# Side-chain substitutions in a minibinder against a DUF2190 family protein

A lone arginine supplies the only positively charged side chain in the site examined here, a surface of a bacterial DUF2190 family protein formed largely by strands rich in threonine and valine. An 89-residue minibinder was varied against this target in steps, each applied to the best design so far, termed the incumbent. All structures and binding outcomes were estimated by computation, and none was measured.

Target sequence: MQYASFTTGTVVTNAAGTAEVGVVIPYRARIVEVRIVDFDGIAADNTDYVDSDVTGTTGYDSRAANQGALTADTSISLTVDPANAIVAAGGNLKFVVAKGGSGKATEAAVTWFVQPIN

Starting binder sequence: SDSDYGKVETPVTLETPLGNIFKMMSMVMPPKGSSPTITTEKSKDKLKITVSVDGYNEIFTFEILSDKKLKLIQEVEGLDSTENIYYKQ

Here is the predicted structure of the unmutated complex.
Amino acid sequence: MQYASFTTGTVVTNAAGTAEVGVVIPYRARIVEVRIVDFDGIAADNTDYVDSDVTGTTGYDSRAANQGALTADTSISLTVDPANAIVAAGGNLKFVVAKGGSGKATEAAVTWFVQPIN
Amino acid sequence: SDSDYGKVETPVTLETPLGNIFKMMSMVMPPKGSSPTITTEKSKDKLKITVSVDGYNEIFTFEILSDKKLKLIQEVEGLDSTENIYYKQ
């Protein structure tokens, strides 16, 4: 079975706050894996954290026990949410970076891996 | 039209220098558990990355359009290509 990936550019927060990036998928597809990377690293505490929404996944919260801190420049795979894994043609794949706590700026990026379906 | 859906401009913000293209390479690796062959072709304003596994090819072309704009084109044989433009704030 053929698959494709959709990489979007970096999402940057300048401080505590929210930034968003997305890509429009040109065909109906199933999301089979999603990876994120934070180029600066993210702590797993209330003073410097990320709480992100990522299309097709259960999201990422660096304070969550099952996720934790990110090491700079090191990608992780997010858990795909089967209830939201199908994206229609023309649908939007979105990555929202919500920084909290101390509000240090950070930069993150995402890749969705998909299988086209009819 | 067969190509309109493969061309997308996404107004995203890049806060890092455009020379950060090599960091983005980690995001274009194929799915976990595969053993790809990755080749790169670099020129002055372009970086082309081809990812191959079991006869499957995906091509990522990063092009520096200016000190504030980066273009990414991705191609998979048999599927519409995509284009994204990223902006530095």

## The binder's loops, strands and second helix

The first step set E15K and E58D against the starting design, and the variant was predicted to bind more weakly. One substitution reversed a loop charge and the other shortened an acidic side chain in the third strand. Neither design could be placed reliably on the target, so contacts offered no explanation.

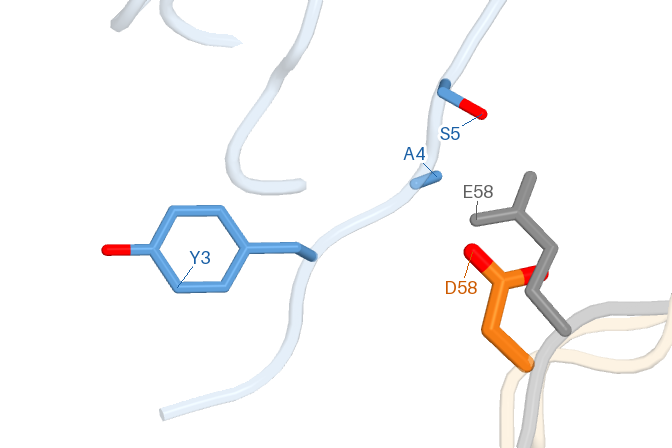
E58D is shown with the old side chain in gray, the new one in orange, and target Tyr3, Ala4 and Ser5 in blue. Only one of the repeated predictions is pictured each time, with dashes for its possible hydrogen bonds; a bond that most other predictions lack is treated as absent in the text.

The main finding for V12W with Y86L was that the pair weakened the predicted interaction. A loop gained a bulky ring and the fifth strand lost one, but the binder's position remained uncertain.

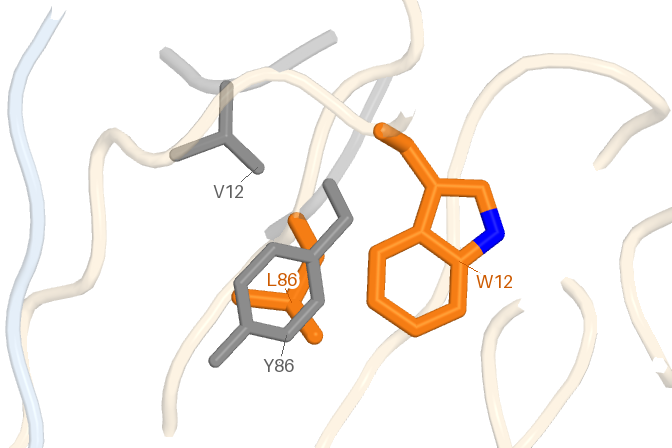
Y86L and V12W are shown with the old binder laid onto the new pose and no target residue near enough to draw.

What E77M and Y86L did to predicted binding was weaken it. Here the same ring loss accompanied the removal of a loop charge, again without a dependable model of the complex. Binder Leu86 was never tested alone, so its share of either decline was unknown.

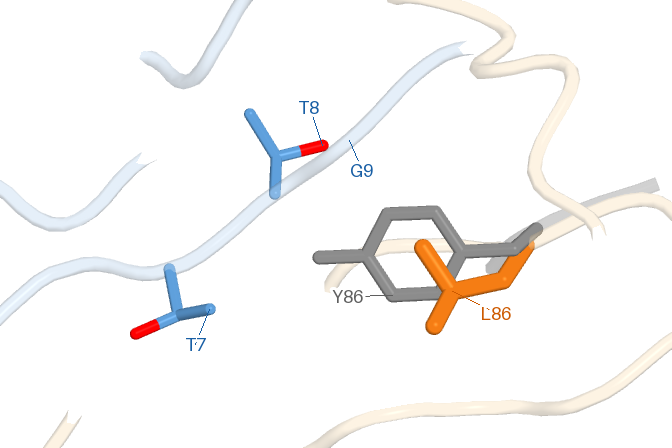
Y86L is shown beside target Thr7, Thr8 and Gly9.

Compared with the incumbent, the variant carrying M27Y and P31V was expected to bind less tightly. It placed an aromatic ring on the second helix and removed a constraining proline from the following loop, yielding no trustworthy contacts to interpret.

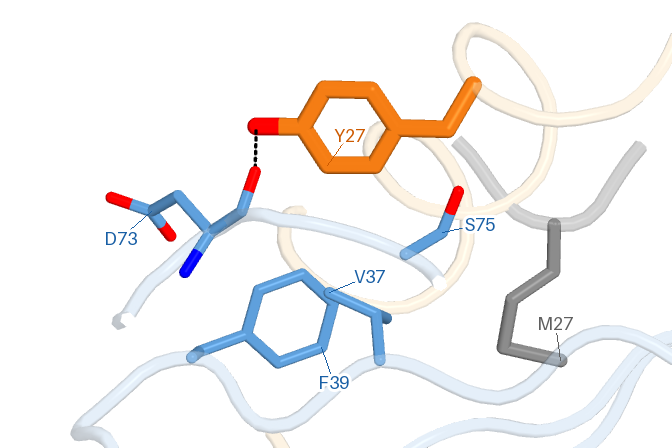
M27Y is shown near target Val37, Phe39, Asp73 and Ser75, with the old binder laid onto the new pose.

The point to note about M27W with E77N was that it weakened the modelled interaction. A still larger ring on the helix, paired with a neutral amide in place of a loop acid, left the docking unresolved.

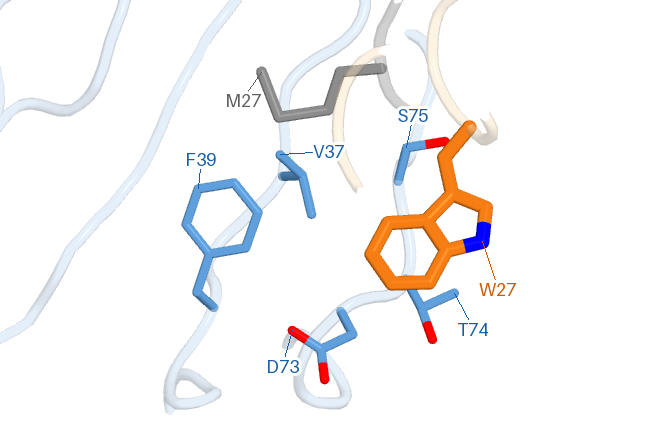
M27W is shown near target Val37, Phe39, Asp73, Thr74 and Ser75, with the old binder superimposed on the new pose.

The joint effect of L14F, K23F, Y56F and L72K was to reduce predicted binding. Phenylalanines entered a loop, the second helix and the third strand, and a charge entered the fourth strand, but no credible binding arrangement emerged.

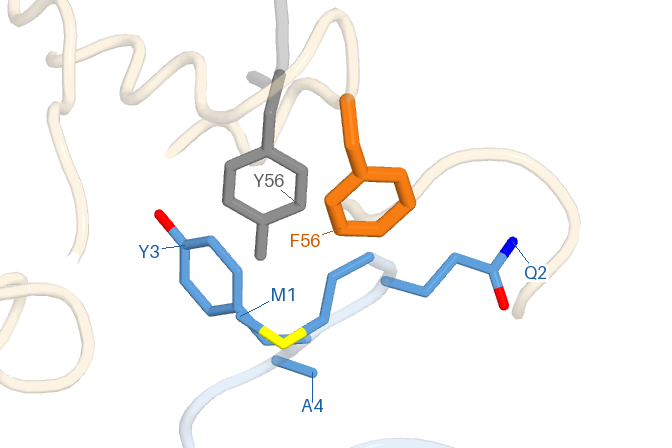
Y56F is shown with target Met1, Gln2, Tyr3 and Ala4.

Set side by side, the variant with E15A and P30L and the incumbent were predicted to bind about equally. Replacing an acid and a proline in the loops did not settle the binder's position, and the starting design was retained.

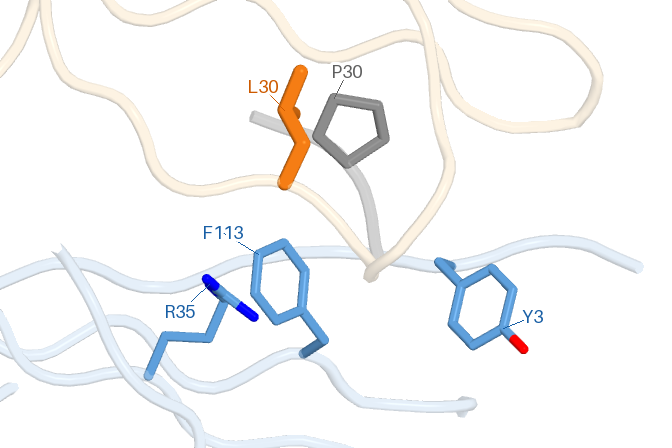
P30L is shown with target Tyr3, Arg35 and Phe113.

The result for N20K, V28N, Y56L and Y86F was a stronger predicted interaction, and this variant became the incumbent. For the first time, the binder could be placed with confidence. On its second helix, Lys20 lay against target Phe39 and formed a salt bridge with target Glu107, a setting suited to lysine's hydrocarbon stem and charged tip. Binder Asn28 hydrogen-bonded to target Ser5, Thr7 and Thr111, which a valine side chain could not have done. In the binder's strands, Leu56 met target Gln2 and Tyr3, while Phe86 covered target Thr8 and Gly9. Because the substitutions arrived together, none could be credited individually.

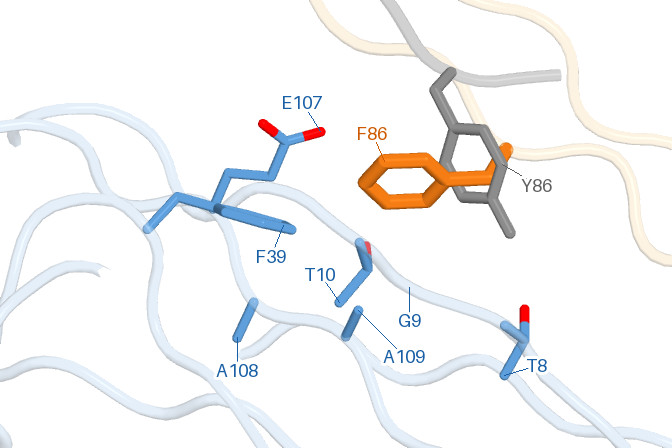
Y86F is shown near target Thr8, Gly9, Thr10, Phe39 and Glu107, with the old binder laid onto the new pose.

## The helix and loop beside target Arg35

What S26W, N28Y, S34I and L56N did to modelled binding was weaken it, and they were discarded. In the incumbent, the backbone of Ser26 had hydrogen-bonded to target Arg35, whereas Ser34 had no persistent partner. The variant could no longer be placed reliably. Crowding from new rings on the helix, or loss of the contacts made by binder Asn28 and Leu56, may have been responsible.

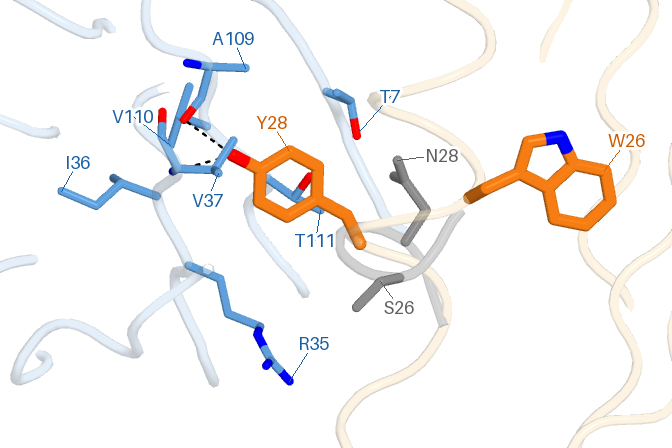
N28Y and S26W are shown among target Thr7, Arg35, Ile36, Val37 and Thr111.

Against the incumbent, the variant with M27F and L72F was predicted to bind far more weakly. Binder Met27 had nestled against target Arg35, Ile36, Val37 and Val110, with its backbone hydrogen-bonded to the arginine, while binder Leu72 only grazed target Thr7. The defined pose disappeared. A rigid ring may have fitted poorly where flexible methionine had lain, although disruption from binder Phe72 could not be excluded.

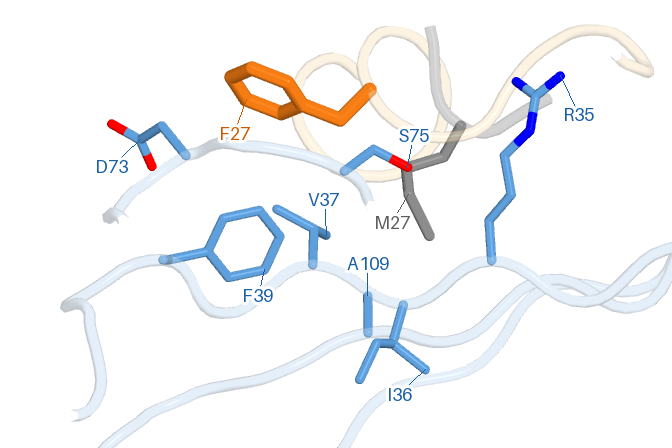
M27F is shown with target Arg35, Ile36, Val37, Phe39, Asp73 and Ser75.

The finding for M27E, M29F, P31A and N84Q was that together they weakened the computed interaction, leaving the docking uncertain and the incumbent in place. Previously, the backbone of binder Met29 had bonded to target Arg35, binder Pro31 had rested on target Tyr3 and Phe113, and binder Asn84 had hydrogen-bonded to the backbone of target Thr7. Putting a charge in the largely nonpolar setting of binder Met27 was one plausible cause, and removing the proline was another.

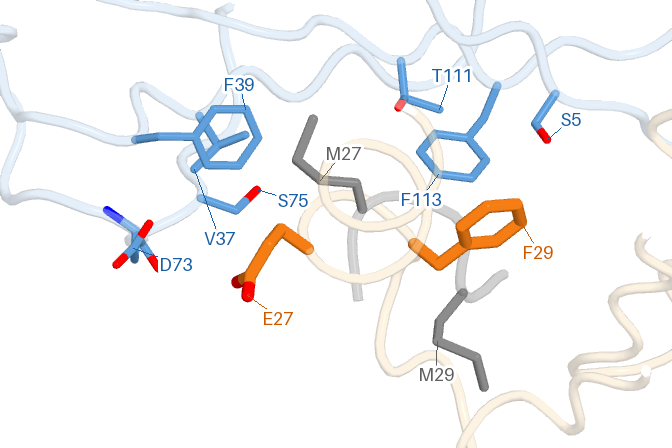
M27E and M29F are shown with target Ser5, Val37, Phe39, Asp73, Thr111 and Phe113.

What M29F alone did to predicted binding was strengthen it, and it was carried forward. Whereas binder Met29 had offered a backbone hydrogen bond to target Arg35, the phenylalanine lay against target Ser5, Thr111 and Phe113, probably covering that patch of sheet more fully. The pose also shifted. Binder Lys20 added packing against target Glu107, and binder Lys23 formed a salt bridge with target Asp73. Binder Met27 reached the same aspartate while leaving target Arg35 and Ile36. The preceding decline therefore seemed to stem from the accompanying substitutions or their combination with this one.

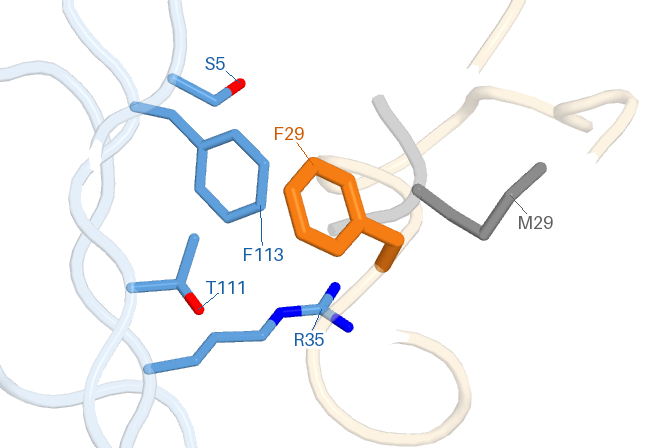
M29F is shown with target Ser5, Arg35, Thr111 and Phe113.

## The target's Pro26 loop and Ser5 strand

Relative to the new incumbent, the D80M variant was expected to bind more weakly and was not kept. Binder Asp80 had sat in a loop against target Pro26, and with methionine the complex became poorly defined. Added hydrophobicity was apparently insufficient here, perhaps because a long, flexible side chain suited the loop less well.

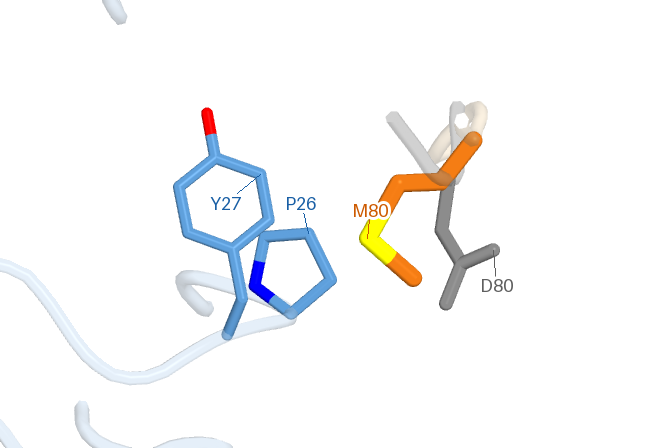
D80M is shown beside target Pro26 and Tyr27.

The point to note about F29W with E58I was that it greatly weakened the predicted interaction. No reliable pose survived. Binder Glu58 had lain along target Ala4 and Ser5, hydrogen-bonding to both the backbone and side chain of the serine, and isoleucine has no polar group to offer in its side chain. Tryptophan may also have been too large for the space that binder Phe29 occupied.

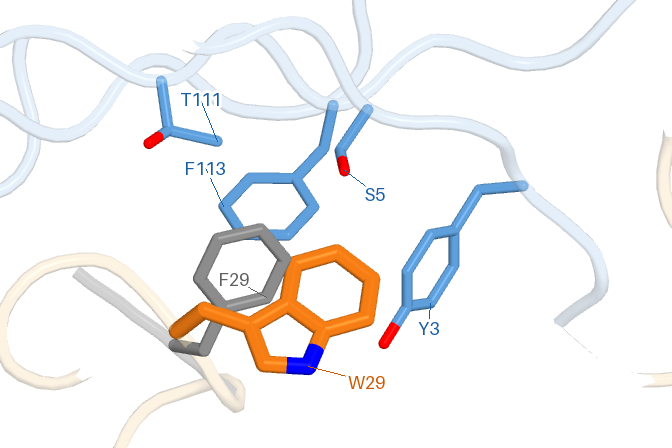
F29W is shown with target Tyr3, Ser5, Thr111 and Phe113.

The effect of E58Q and D80Q on computed binding was to weaken it, so the incumbent stood. Binder Gln58 kept the packing against target Ala4 and Ser5 and the bond to the serine's backbone, but lost the bond to its side chain. Binder Gln80 still touched target Pro26. A carboxylate may have been the better partner for the serine hydroxyl, consistent with the preceding step, although the longer side chain at binder position 80 could also have contributed.

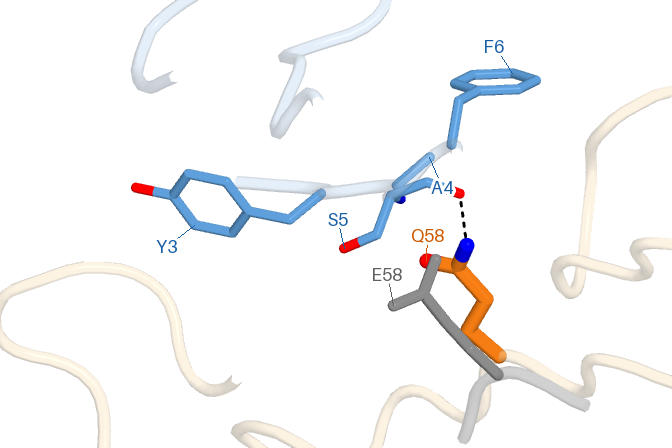
E58Q is shown alongside target Tyr3, Ala4, Ser5 and Phe6.

## The surface around target Thr7

Compared with the incumbent, the variant with I21M and N84Q was predicted to bind more tightly, and it took over. Binder Asn84 by then touched only target Val23. Glutamine kept that contact and added hydrogen bonds to target Thr8 and the backbone of target Thr7, plausibly through its longer reach. Neither residue at binder position 21 engaged the target steadily, though an indirect contribution remained possible. The gain came despite lost contacts between binder Met27, Phe29 and Leu56 and target Ser75, Thr111 and Tyr3, respectively.

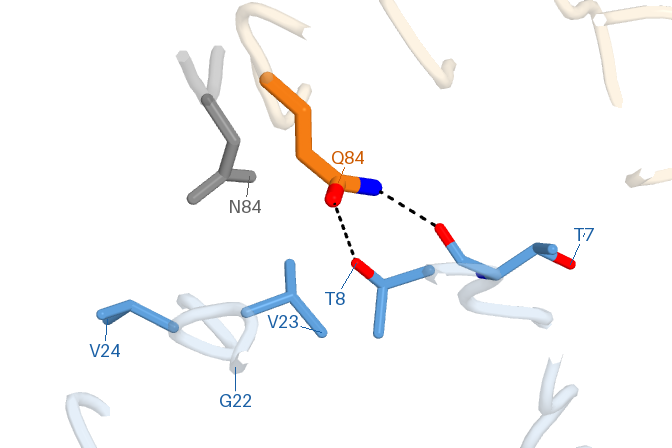
N84Q is shown with target Thr7, Thr8, Gly22, Val23 and Val24.

The finding for M24A with D80P was that it greatly strengthened the predicted interaction, and both substitutions were kept. On the helix, binder Met24 had pressed against target Gly9, Phe39 and Ala109, whereas alanine only brushed target Thr7, Val37, Phe39 and Ala109. Binder Met21 now reached target Thr7, suggesting that a smaller neighbour let the helix settle closer. Binder Pro80 retained the contact with target Pro26 and added target Tyr27; proline sits well against aromatic rings and may also have stiffened the loop. The separate contributions were not resolved.

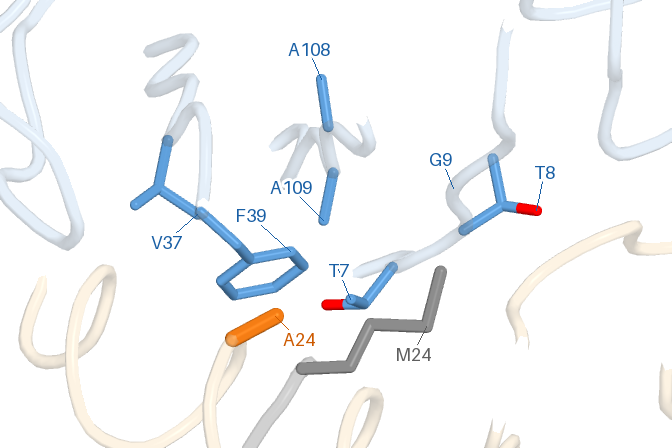
M24A is shown with target Thr7, Gly9, Val37, Phe39 and Ala109.

## The interface as a whole

This last variant was the best overall, with a confidently modelled interface and far stronger predicted binding than the start. It carried N20K, I21M, M24A, V28N, M29F, Y56L, D80P, N84Q and Y86F.

Final binder sequence: SDSDYGKVETPVTLETPLGKMFKAMSMNFPPKGSSPTITTEKSKDKLKITVSVDGLNEIFTFEILSDKKLKLIQEVEGLPSTEQIFYKQ

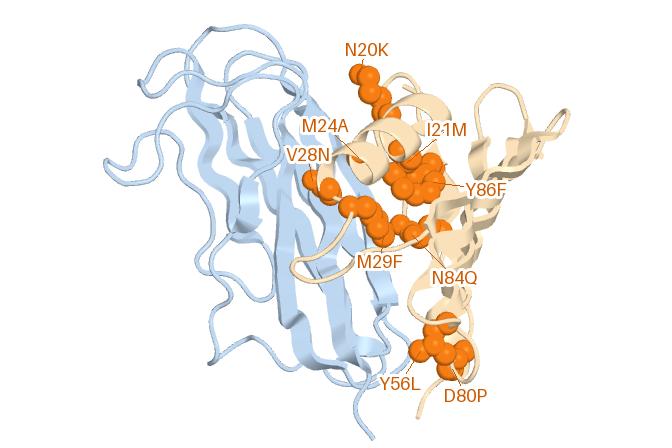
The final complex is shown with the target in pale blue, the binder in pale orange, and side chains differing from the start as orange spheres.

The predictions favored a binder helix with lysines at positions 20 and 23, both lying against target Phe39 and pairing with target Glu107 and Asp73, respectively. That helix also carried a small residue at 24, flexible methionine at 27 against target Val37, and a compact amide at 28, finally bonded to target Ser75 and Thr111. Phenylalanine at binder position 29, against target Ser5 and Phe113, was the only gain isolated by a single substitution, so the other preferences were less certain.

Beyond the helix, the favored binder placed prolines at 31 and 80 against target Tyr3 and Tyr27, respectively, and used Glu58 and Gln84 to hydrogen-bond to the target's backbone at Ser5 and Thr7. The predictions argued against methionine at binder position 80. On the weaker evidence of combined substitutions, they also disfavored glutamine there, aromatic or acidic residues at 27, tyrosine at 28, tryptophan at 29, and replacement of binder Pro31 or Glu58.